User: The target is the FlgN protein of Caminicella sporogenes: MSDYINDLLRDLSNIIEKKHFYIKEILRLTEKQKRLIKLEKINVLLKQIQLKEEYIKLIEILDMEFNNKEHELCKKLGLQRLDEISEEKHPKIKTINIIKDNIINTLRKIKSIDDKNIVDMTENIHEVKNKIKDIRQSKKISNAYASYKHQVTSIFFDRKK

The starting design is an 81-residue minibinder: DEEEARKELLKLLIALLEELKEVKEDKDDDDDGEEIDELLEIVKFLVRFFAFLVGTRKLIRKMKKEDEDDEDDDDDDDDDD

In silico complex, binder last:
């Protein structure tokens, strides 16, 4: 009984530590991305987004594992929620709760940086829209000029009779 | 309305993808191809960036829900530094 509870607590601690590591990696990539947004190295930015997406998938798996073990621990202790567990009786709960708080703070920082990047991204979107407009106008002018040139050539043929 | 702004940006990005696809189909030479390809990569990055924001917000909502069952979760999206 006690050894199994200690095993569950160890497993919960290991899971939340892995989650914290993955979230810190997402923050690192997000901070690097902030510096890169106004640069022409889009393939680096794409790779960074792909890495962040991979970390999110890993975190989702860890969340499912954490929830399952949390439920089993609470069932063994006759409790409904993890926060009902006495930190005095189970000191590892204090460590787990500290890491959970650190994760929340890190996620808020990631969100804050990404929200500010939306402003810069909106500027990039407008630049792309303007470049597409310029390409379409240039093609439209070129087509009109080609049509006009053909018409003028046809007139000159008639004059050479 | 923050959600509405995100929806408007996503609609704009989708429209830009369709415009770039159309412009690429209309050209036959290589002069514009590199610029169009660069613009396509930029729009692809922007689409994935906005998709990633959904994942990050989902994680934050999960952590606040486990922390609570209080209603303050809705306010945290506005109160970030």
């Amino acid at each position: 009984m006690s050894d199994y509870i200690n095993d569950l607590l160890r497993d919960l601690s290991n899971i939340i530590e892995k989650k914290h590591f993955y979230i810190k990696e997402i923050l690192r990539l997000t901070e690097k991305q902030k510096r890169l947004i106004k640069l022409e190295k889009i393939n680096v930015l794409l790779k960074q987004i792909q890495l962040k997406e991979e970390y999110i998938k890993l975190i989702e798996i860890l969340d499912m594992e954490f929830n399952n073990k949390e439920h089993e621990l609470c069932k063994k202790l006759g409790l409904q929620r993890l926060d009902e567990i006495s930190e005095e009786k189970h000191p590892k709960i204090k460590t787990i709760n500290i890491i959970k708080d650190n994760i929340i703070n890190t996620l808020r920082k990631i969100k804050s940086i990404d929200d500010k990047n939306i402003v810069d991204m909106t500027e990039n979107i407008h630049e792309v829209k303007n470049k597409i407009k310029d390409i379409r106008q240039s093609k439209k002018i070129s087509n009109a000029y080609a049509s006009y040139k053909h018409q003028v050539t046809s007139i000159f043929f008639d004059r050479k009779k | 309305d923050e959600e509405e702004a995100r929806k408007e940006l996503l609609k704009l990005l989708i429209a830009l993808l369709e415009e770039l696809k159309e412009v690429k189909e209309d050209k036959d030479d290589d002069d514009d191809g590199e610029e169009i390809d660069e613009l396509l990569e930029i729009v692809k990055f922007l689409v994935r960036f906005f998709a990633f924001l959904v994942g990050t917000r989902k994680l934050i909502r999960k952590m606040k829900k486990e922390d609570e069952d209080d209603e303050d979760d809705d306010d945290d999206d506005d109160d970030d530094d």

What is the site like?

Advisor: It is mostly helical, with hydrophobic patches bordered by charged residues, and both binder helices lie against it. All structures and outcomes here are computed, so experiments might show something different.

User: Each round builds on the best design so far, the reference. What do the binder changes Asp26→Glu, Phe45→Gln, Glu66→Gly and Asp81→Glu do?

Advisor: The design ranks worse. No reliable pose emerges, so the new contacts are unknown. Phe45 normally rests on the target's Leu45, Leu46, Ile49 and Met121, a greasy patch that probably suits polar glutamine poorly.

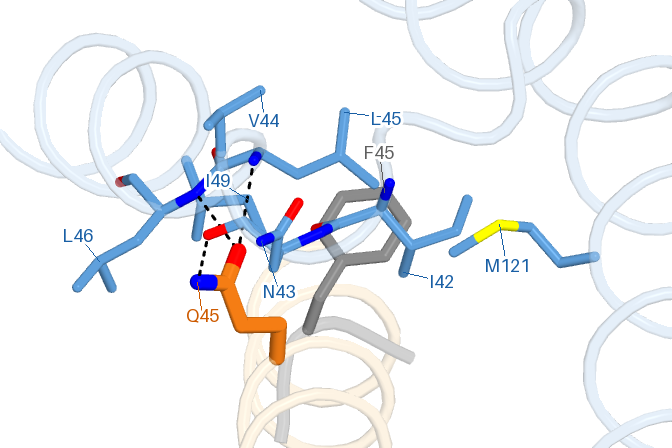
Phe45→Gln near target Leu45, Leu46, Ile49 and Met121, with the old side chain gray, the new orange and the target blue. These views use one predicted model apiece and draw its polar contacts as dashes; the text follows the consensus of the predictions, so the two can differ.

User: And Glu22→Asp, Glu35→Phe, Leu53→Arg and Met63→Thr?

Advisor: This is a poorer predicted binder, again without a trustworthy pose. In the reference, Leu53 meets target Asp114 and Ile118, while Met63 covers target Lys100, Ile103 and Ile104. Replacing either may sacrifice hydrophobic packing.

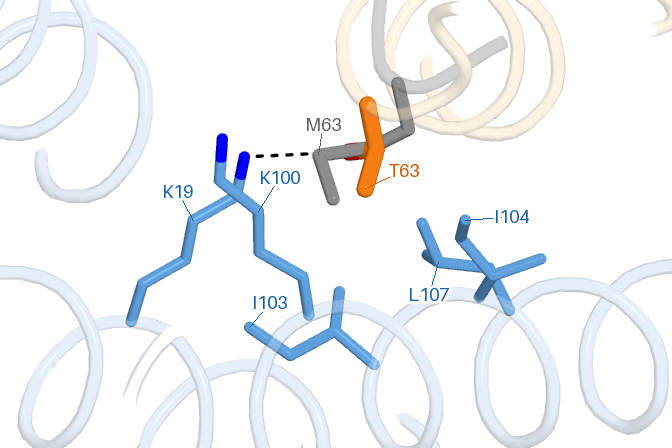
Met63→Thr near target Lys100, Ile103 and Ile104.

User: What about Glu2→Lys with Thr56→Leu?

Advisor: It ranks better and becomes the reference. Lys2 removes a negative charge near target Asp115. In helix 2, Thr56 only grazes the target, whereas leucine settles against its Ile110 and Lys111. Less repulsion and fuller packing could both contribute.

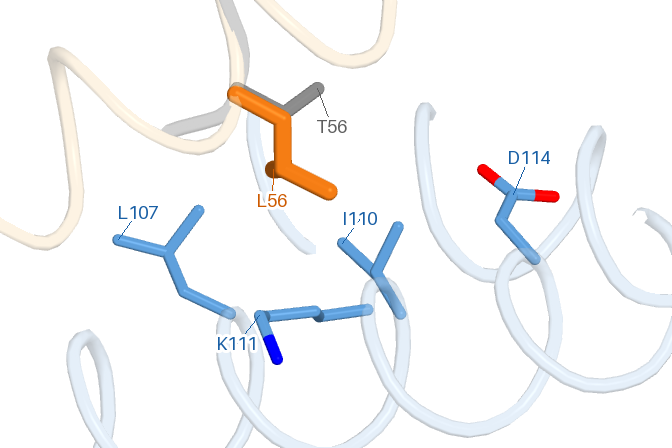
Thr56→Leu beside target Ile110 and Lys111.

User: How do Val23→Leu, Ile42→Lys, Leu59→Ile and Ile60→Glu fare?

Advisor: The predicted effect is positive, and all four carry forward. Leu23 trades a backbone hydrogen bond with target Lys139 for packing against Ile135 and Arg136. Lys42 forms a salt bridge with target Glu40 and leans on Val128, despite nearby Lys131. These gains may outweigh Ile59 losing target Leu107 and Glu60 largely withdrawing from Leu107 and Lys111.

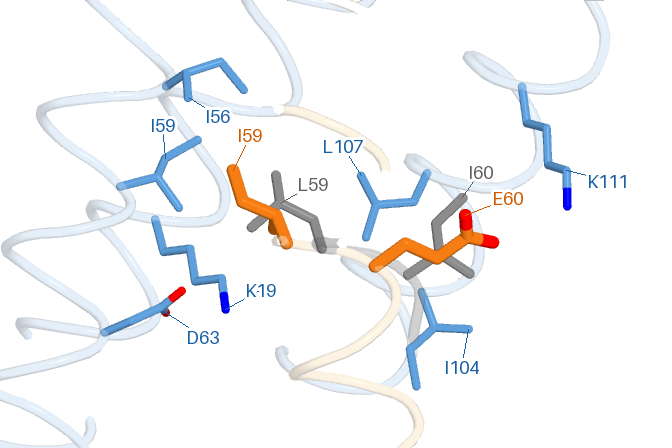
Leu59→Ile and Ile60→Glu near target Ile56, Ile59, Leu107 and Lys111.

User: And Leu16→Asn with Leu46→His?

Advisor: This design is predicted to bind better, making it the reference. In helix 1, Asn16 keeps leucine's contacts with target Lys129 and Ile132, adds Val128 and hydrogen-bonds to the Ile125 backbone. His46 retains target Met121 and also reaches Ile125. Polar groups may fit here because packing survives, though neither change is tested alone.

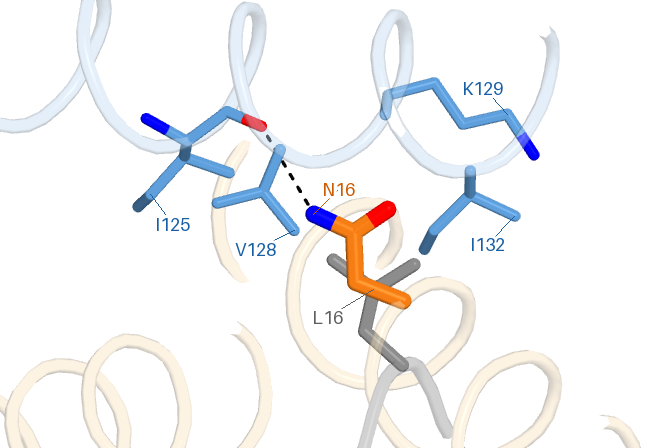
Leu16→Asn among target Ile125, Val128, Lys129 and Ile132.

User: What happens with Glu19→Asn, Leu39→Phe, Glu60→Asp and Glu68→Arg?

Advisor: The result is inferior by the score. Neutral Asn19 replaces a salt bridge to target Arg136 with a hydrogen bond. Phe39 keeps leucine's partners, but neighboring Glu35 and Lys42 lose target Ile135 and Val128, respectively, perhaps through crowding.

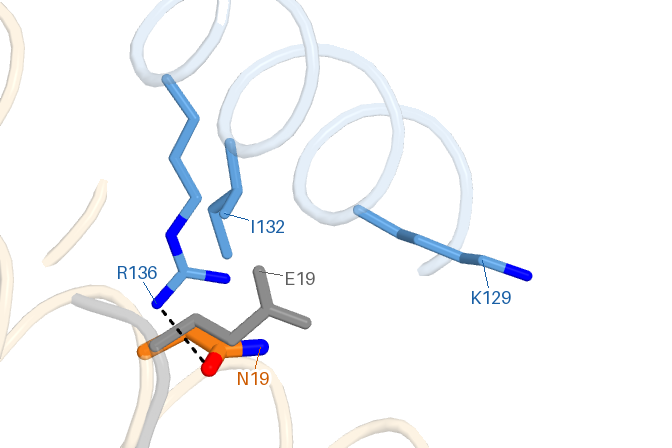
Glu19→Asn beside target Ile132 and Arg136.

User: And Leu9→Ile with Leu39→Phe?

Advisor: It ranks far worse. Position 9 loses target Thr122 and Ile125, and binder Leu12 loses Ile125, His126 and Lys129. Phe39 still meets target Val128 and Lys131. Isoleucine's branching near the backbone may unseat this stretch of helix 1, though Phe39 could share the blame.

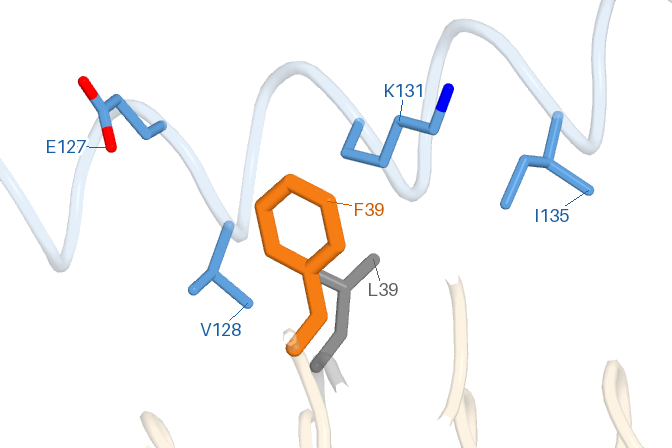
Leu39→Phe near target Val128 and Lys131.

User: What about Glu19→Asp and Phe52→Ile?

Advisor: The design ranks about the same, so the reference stays. Asp19 preserves the salt bridge to target Arg136. Ile52 loses target Ile26 but keeps Ile49, Lys52 and Ile56, while binder Leu56 picks up Ile26, possibly compensating.

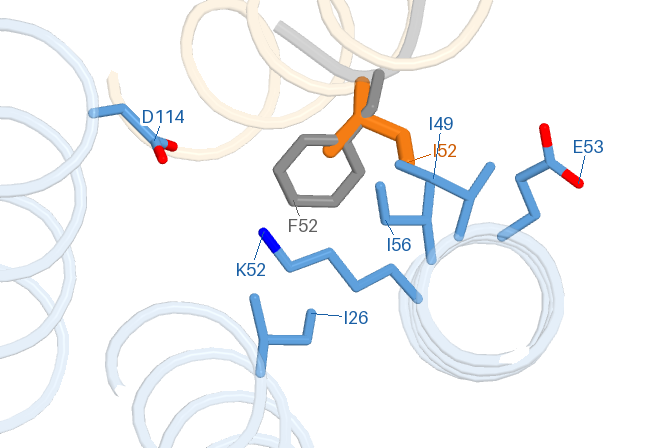
Phe52→Ile among target Ile26, Ile49, Lys52 and Ile56.

User: And Leu9→Phe, Glu60→Pro, Met63→Val and Asp81→Leu?

Advisor: The predicted effect is strongly negative. Phe9 keeps leucine's partners, but the shorter Val63 loses target Lys100 and Ile103, retaining Ile104. Pro60 touches target Asp63 and may distort helix 2, since proline cannot donate a backbone hydrogen bond.

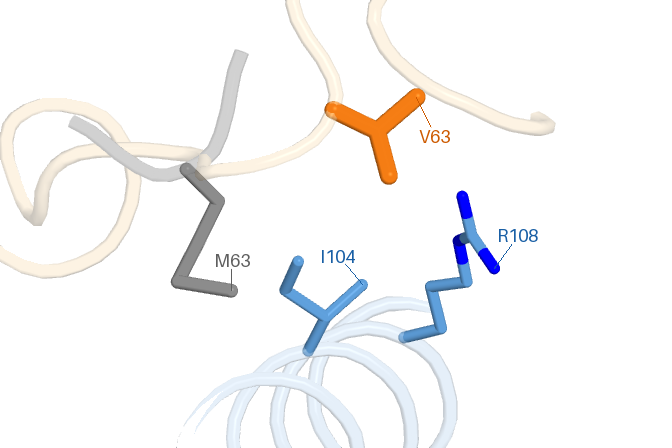
Met63→Val near target Ile104 and Arg108, with the old binder overlaid on the new pose.

User: How about Lys44→Asp with Asp67→Arg?

Advisor: Predicted binding is essentially unchanged. Position 44 still touches target Leu46. In the binder's tail, Asp67 only brushes target Arg81, whereas arginine hydrogen-bonds to Asn97 and pairs with Asp101. These extra contacts bring no evident net benefit.

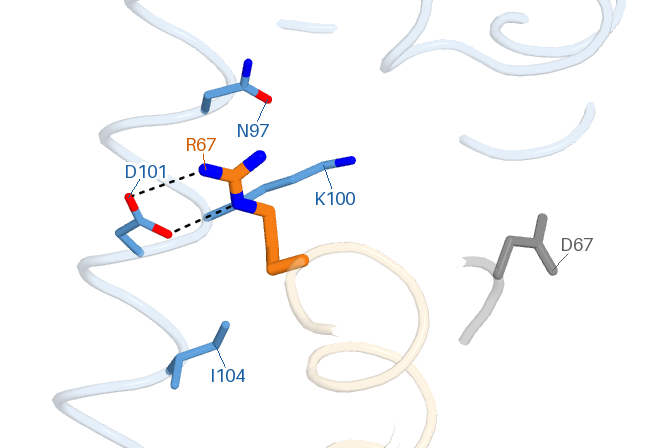
Asp67→Arg near target Asn97 and Asp101, with the old binder superimposed.

User: And Leu9→Gln, Glu41→Arg, Phe50→Val and Ile59→Val?

Advisor: That design is predicted to bind worse. Gln9 hydrogen-bonds to target Thr122 but gives up packing against Ile125, and binder Leu12 loses target His126 and Lys129. Val59 exchanges target Ile56 for Leu107. A loosened helix 1 is one plausible cause.

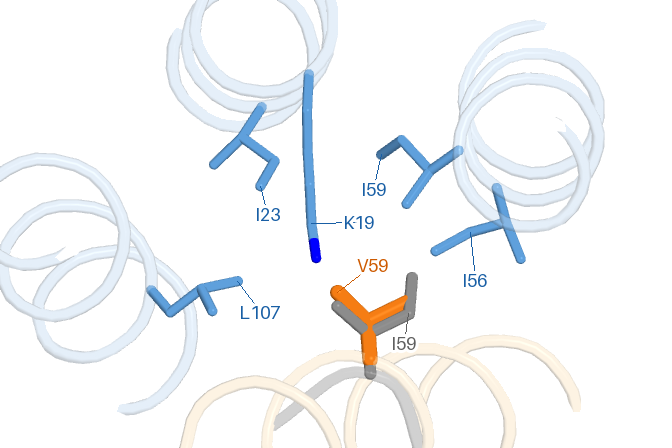
Ile59→Val among target Ile56, Ile59 and Leu107.

User: What do Arg6→Lys, Glu22→Ala, Phe49→Tyr and Phe52→Tyr do?

Advisor: Their predicted effect is neutral. Both tyrosines add hydrogen bonds to target Asp114, with Tyr49 also bonding to Asn117 and Tyr52 to Thr30. Lys6 stays paired with target Asp115, but Ala22 loses the Arg136 salt bridge, so gains and losses may cancel.

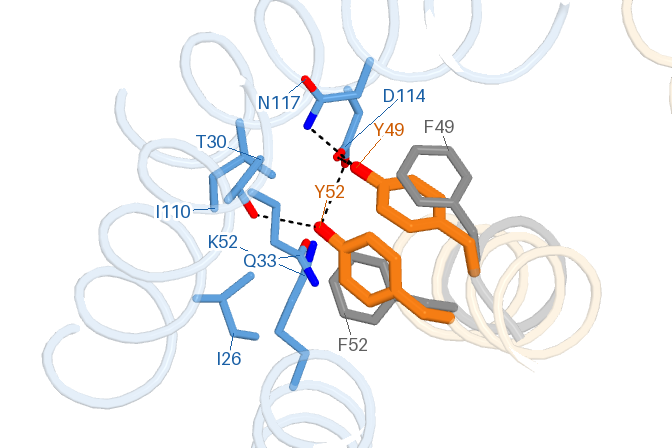
Phe49→Tyr and Phe52→Tyr near target Thr30, Asp114 and Asn117.

User: And Glu41→Lys with Asp67→Arg?

Advisor: It ranks about level with the reference. Where Glu41 skims the surface, lysine lies against target Ile42 and hydrogen-bonds to Asn43. Arg67 again reaches target Asn97 and Asp101. The contacts don't explain the lack of gain.

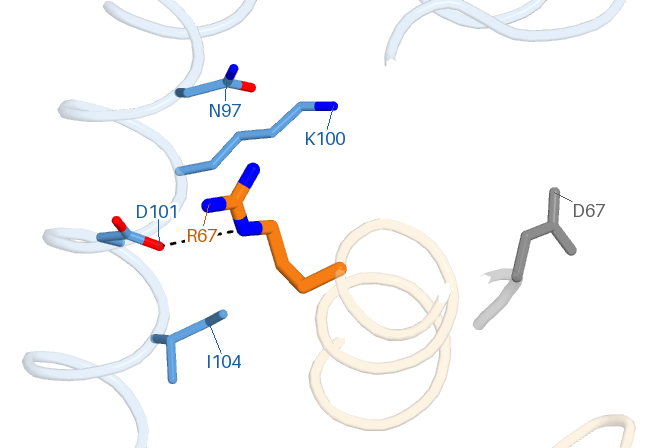
Asp67→Arg beside target Asn97 and Asp101, with the old binder overlaid.

User: What about Asp1→Ser with Asp67→Arg?

Advisor: The design is comparable by the score. Position 1 has no lasting contact either way, and Arg67 repeats its polar contacts. Perhaps pinning a flexible tail costs as much as it returns.

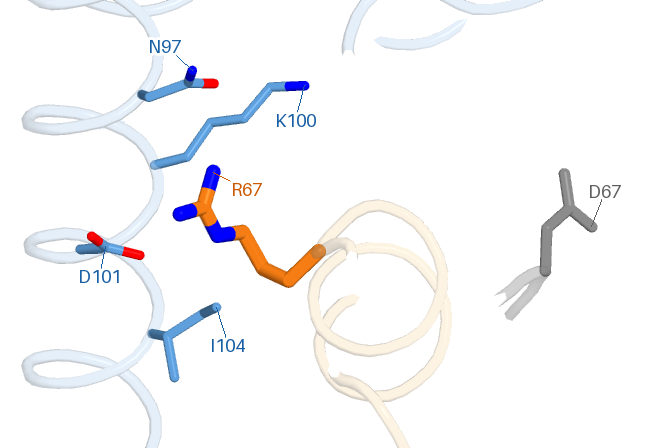
Asp67→Arg near target Asn97, Asp101 and Ile104, with the old binder superimposed.

User: And Phe52→Ile with Asp67→Arg?

Advisor: Predicted binding hardly moves. Arg67 finds the same partners. Ile52 again gives up target Ile26, and binder Leu56 shifts from target Leu107 and Ile110 to Ile26 and Ile56, apparently filling in for the ring.

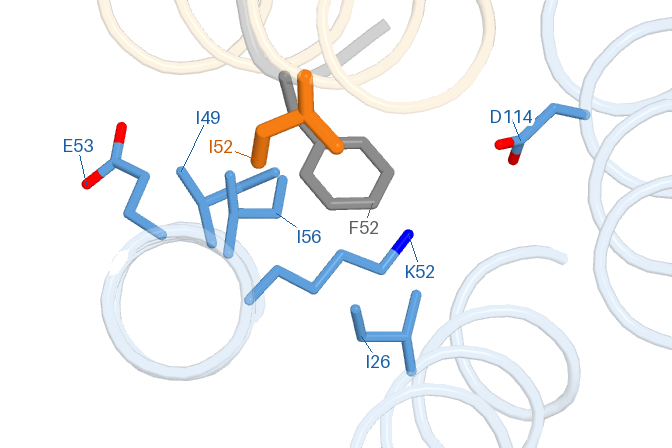
Phe52→Ile near target Ile26, Ile49 and Ile56.

User: How do Leu13→Asn, Leu39→Val, Glu41→His and Phe52→Trp fare?

Advisor: They yield a poorer predicted binder. Trp52 keeps phenylalanine's partners and hydrogen-bonds to the backbone of target Lys52. However, the smaller Val39 loses target Lys131, and binder Leu9 leaves target Thr122 and Ile125, losses that may matter more.

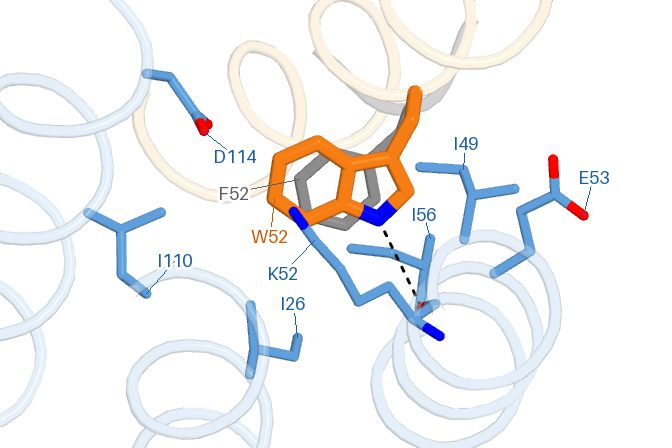
Phe52→Trp among target Ile26, Ile49, Lys52 and Ile56.

User: And Glu19→Tyr, Leu20→Asp, Asp26→Gly and Glu60→His?

Advisor: This is predicted to bind far worse. The pose shifts, positions 19 and 20 leave target Ile132, and the salt bridge from 19 to target Arg136 disappears. Asp20 ends up near the similarly charged target Asp115. Putting a charge at a hydrophobic contact plausibly contributes.

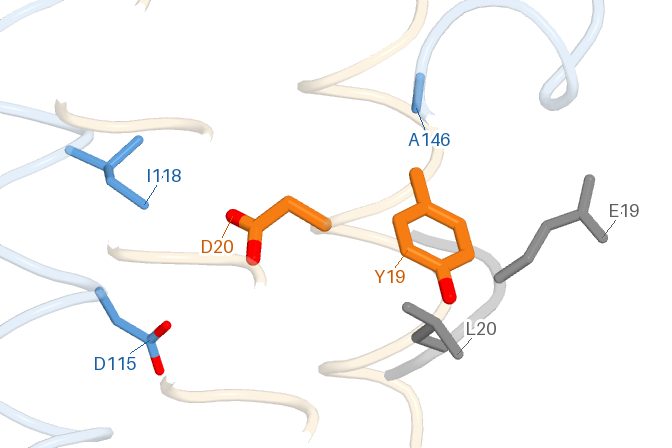
Glu19→Tyr and Leu20→Asp near target Asp115 and Ile118, with the old binder overlaid on the new pose.

User: What about Glu38→Phe and Asp79→Ala?

Advisor: The ranking is much the same, probably because neither position steadily touches the target before or after.

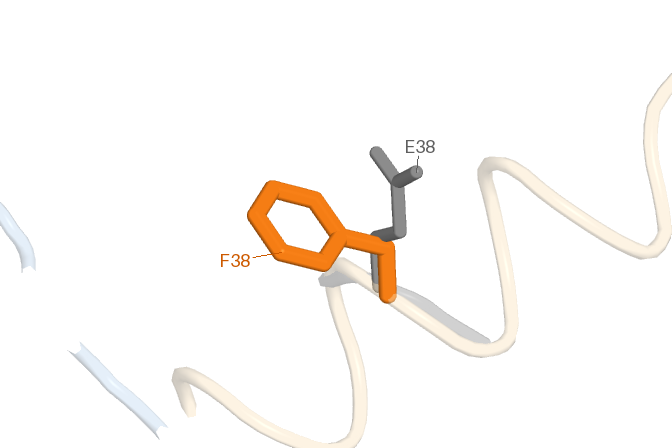
Glu38→Phe, with no target residue close enough to draw.

User: Which design is best overall?

Advisor: The reference from round five, which ranks far better than the start and has a confidently predicted interface. It carries Glu2→Lys, Leu16→Asn, Val23→Leu, Ile42→Lys, Leu46→His, Thr56→Leu, Leu59→Ile and Ile60→Glu.

Its sequence is: DKEEARKELLKLLIANLEELKELKEDKDDDDDGEEIDELLEKVKFHVRFFAFLVGLRKIERKMKKEDEDDEDDDDDDDDDD

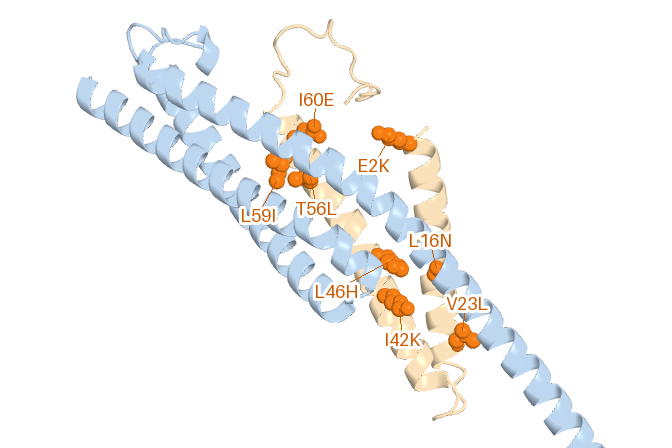
The final complex, with the target pale blue, the binder pale orange and changed side chains as orange spheres.

User: What does this target want from a binder?

Advisor: Since the changes come in groups, individual preferences are inferences. On helix 1, the predictions favor positive residues at 2 and 6 facing target Asp115, leucines at 9 and 12 against target Ile125, and Asn16 bonding to that residue's backbone. They also favor an acid at 19 for target Arg136, and leucines at 20 and 23 over target Ile132 and Ile135.

On helix 2, they favor Leu39 on target Val128, Lys42 near target Glu40, and Phe45 and His46 around target Met121. Hydrophobic side chains at 49, 52, 53, 56 and 59 continue the interface, with tyrosine tolerated at 49 and isoleucine or tyrosine at 52. A long Met63 reaches target Ile103 and Ile104.

Extra tail contacts offer little predicted benefit. The predictions argue against replacing Leu9, resizing Leu39, shortening Met63, putting proline in helix 2, or placing strongly polar side chains at binder positions 20, 45 and 53.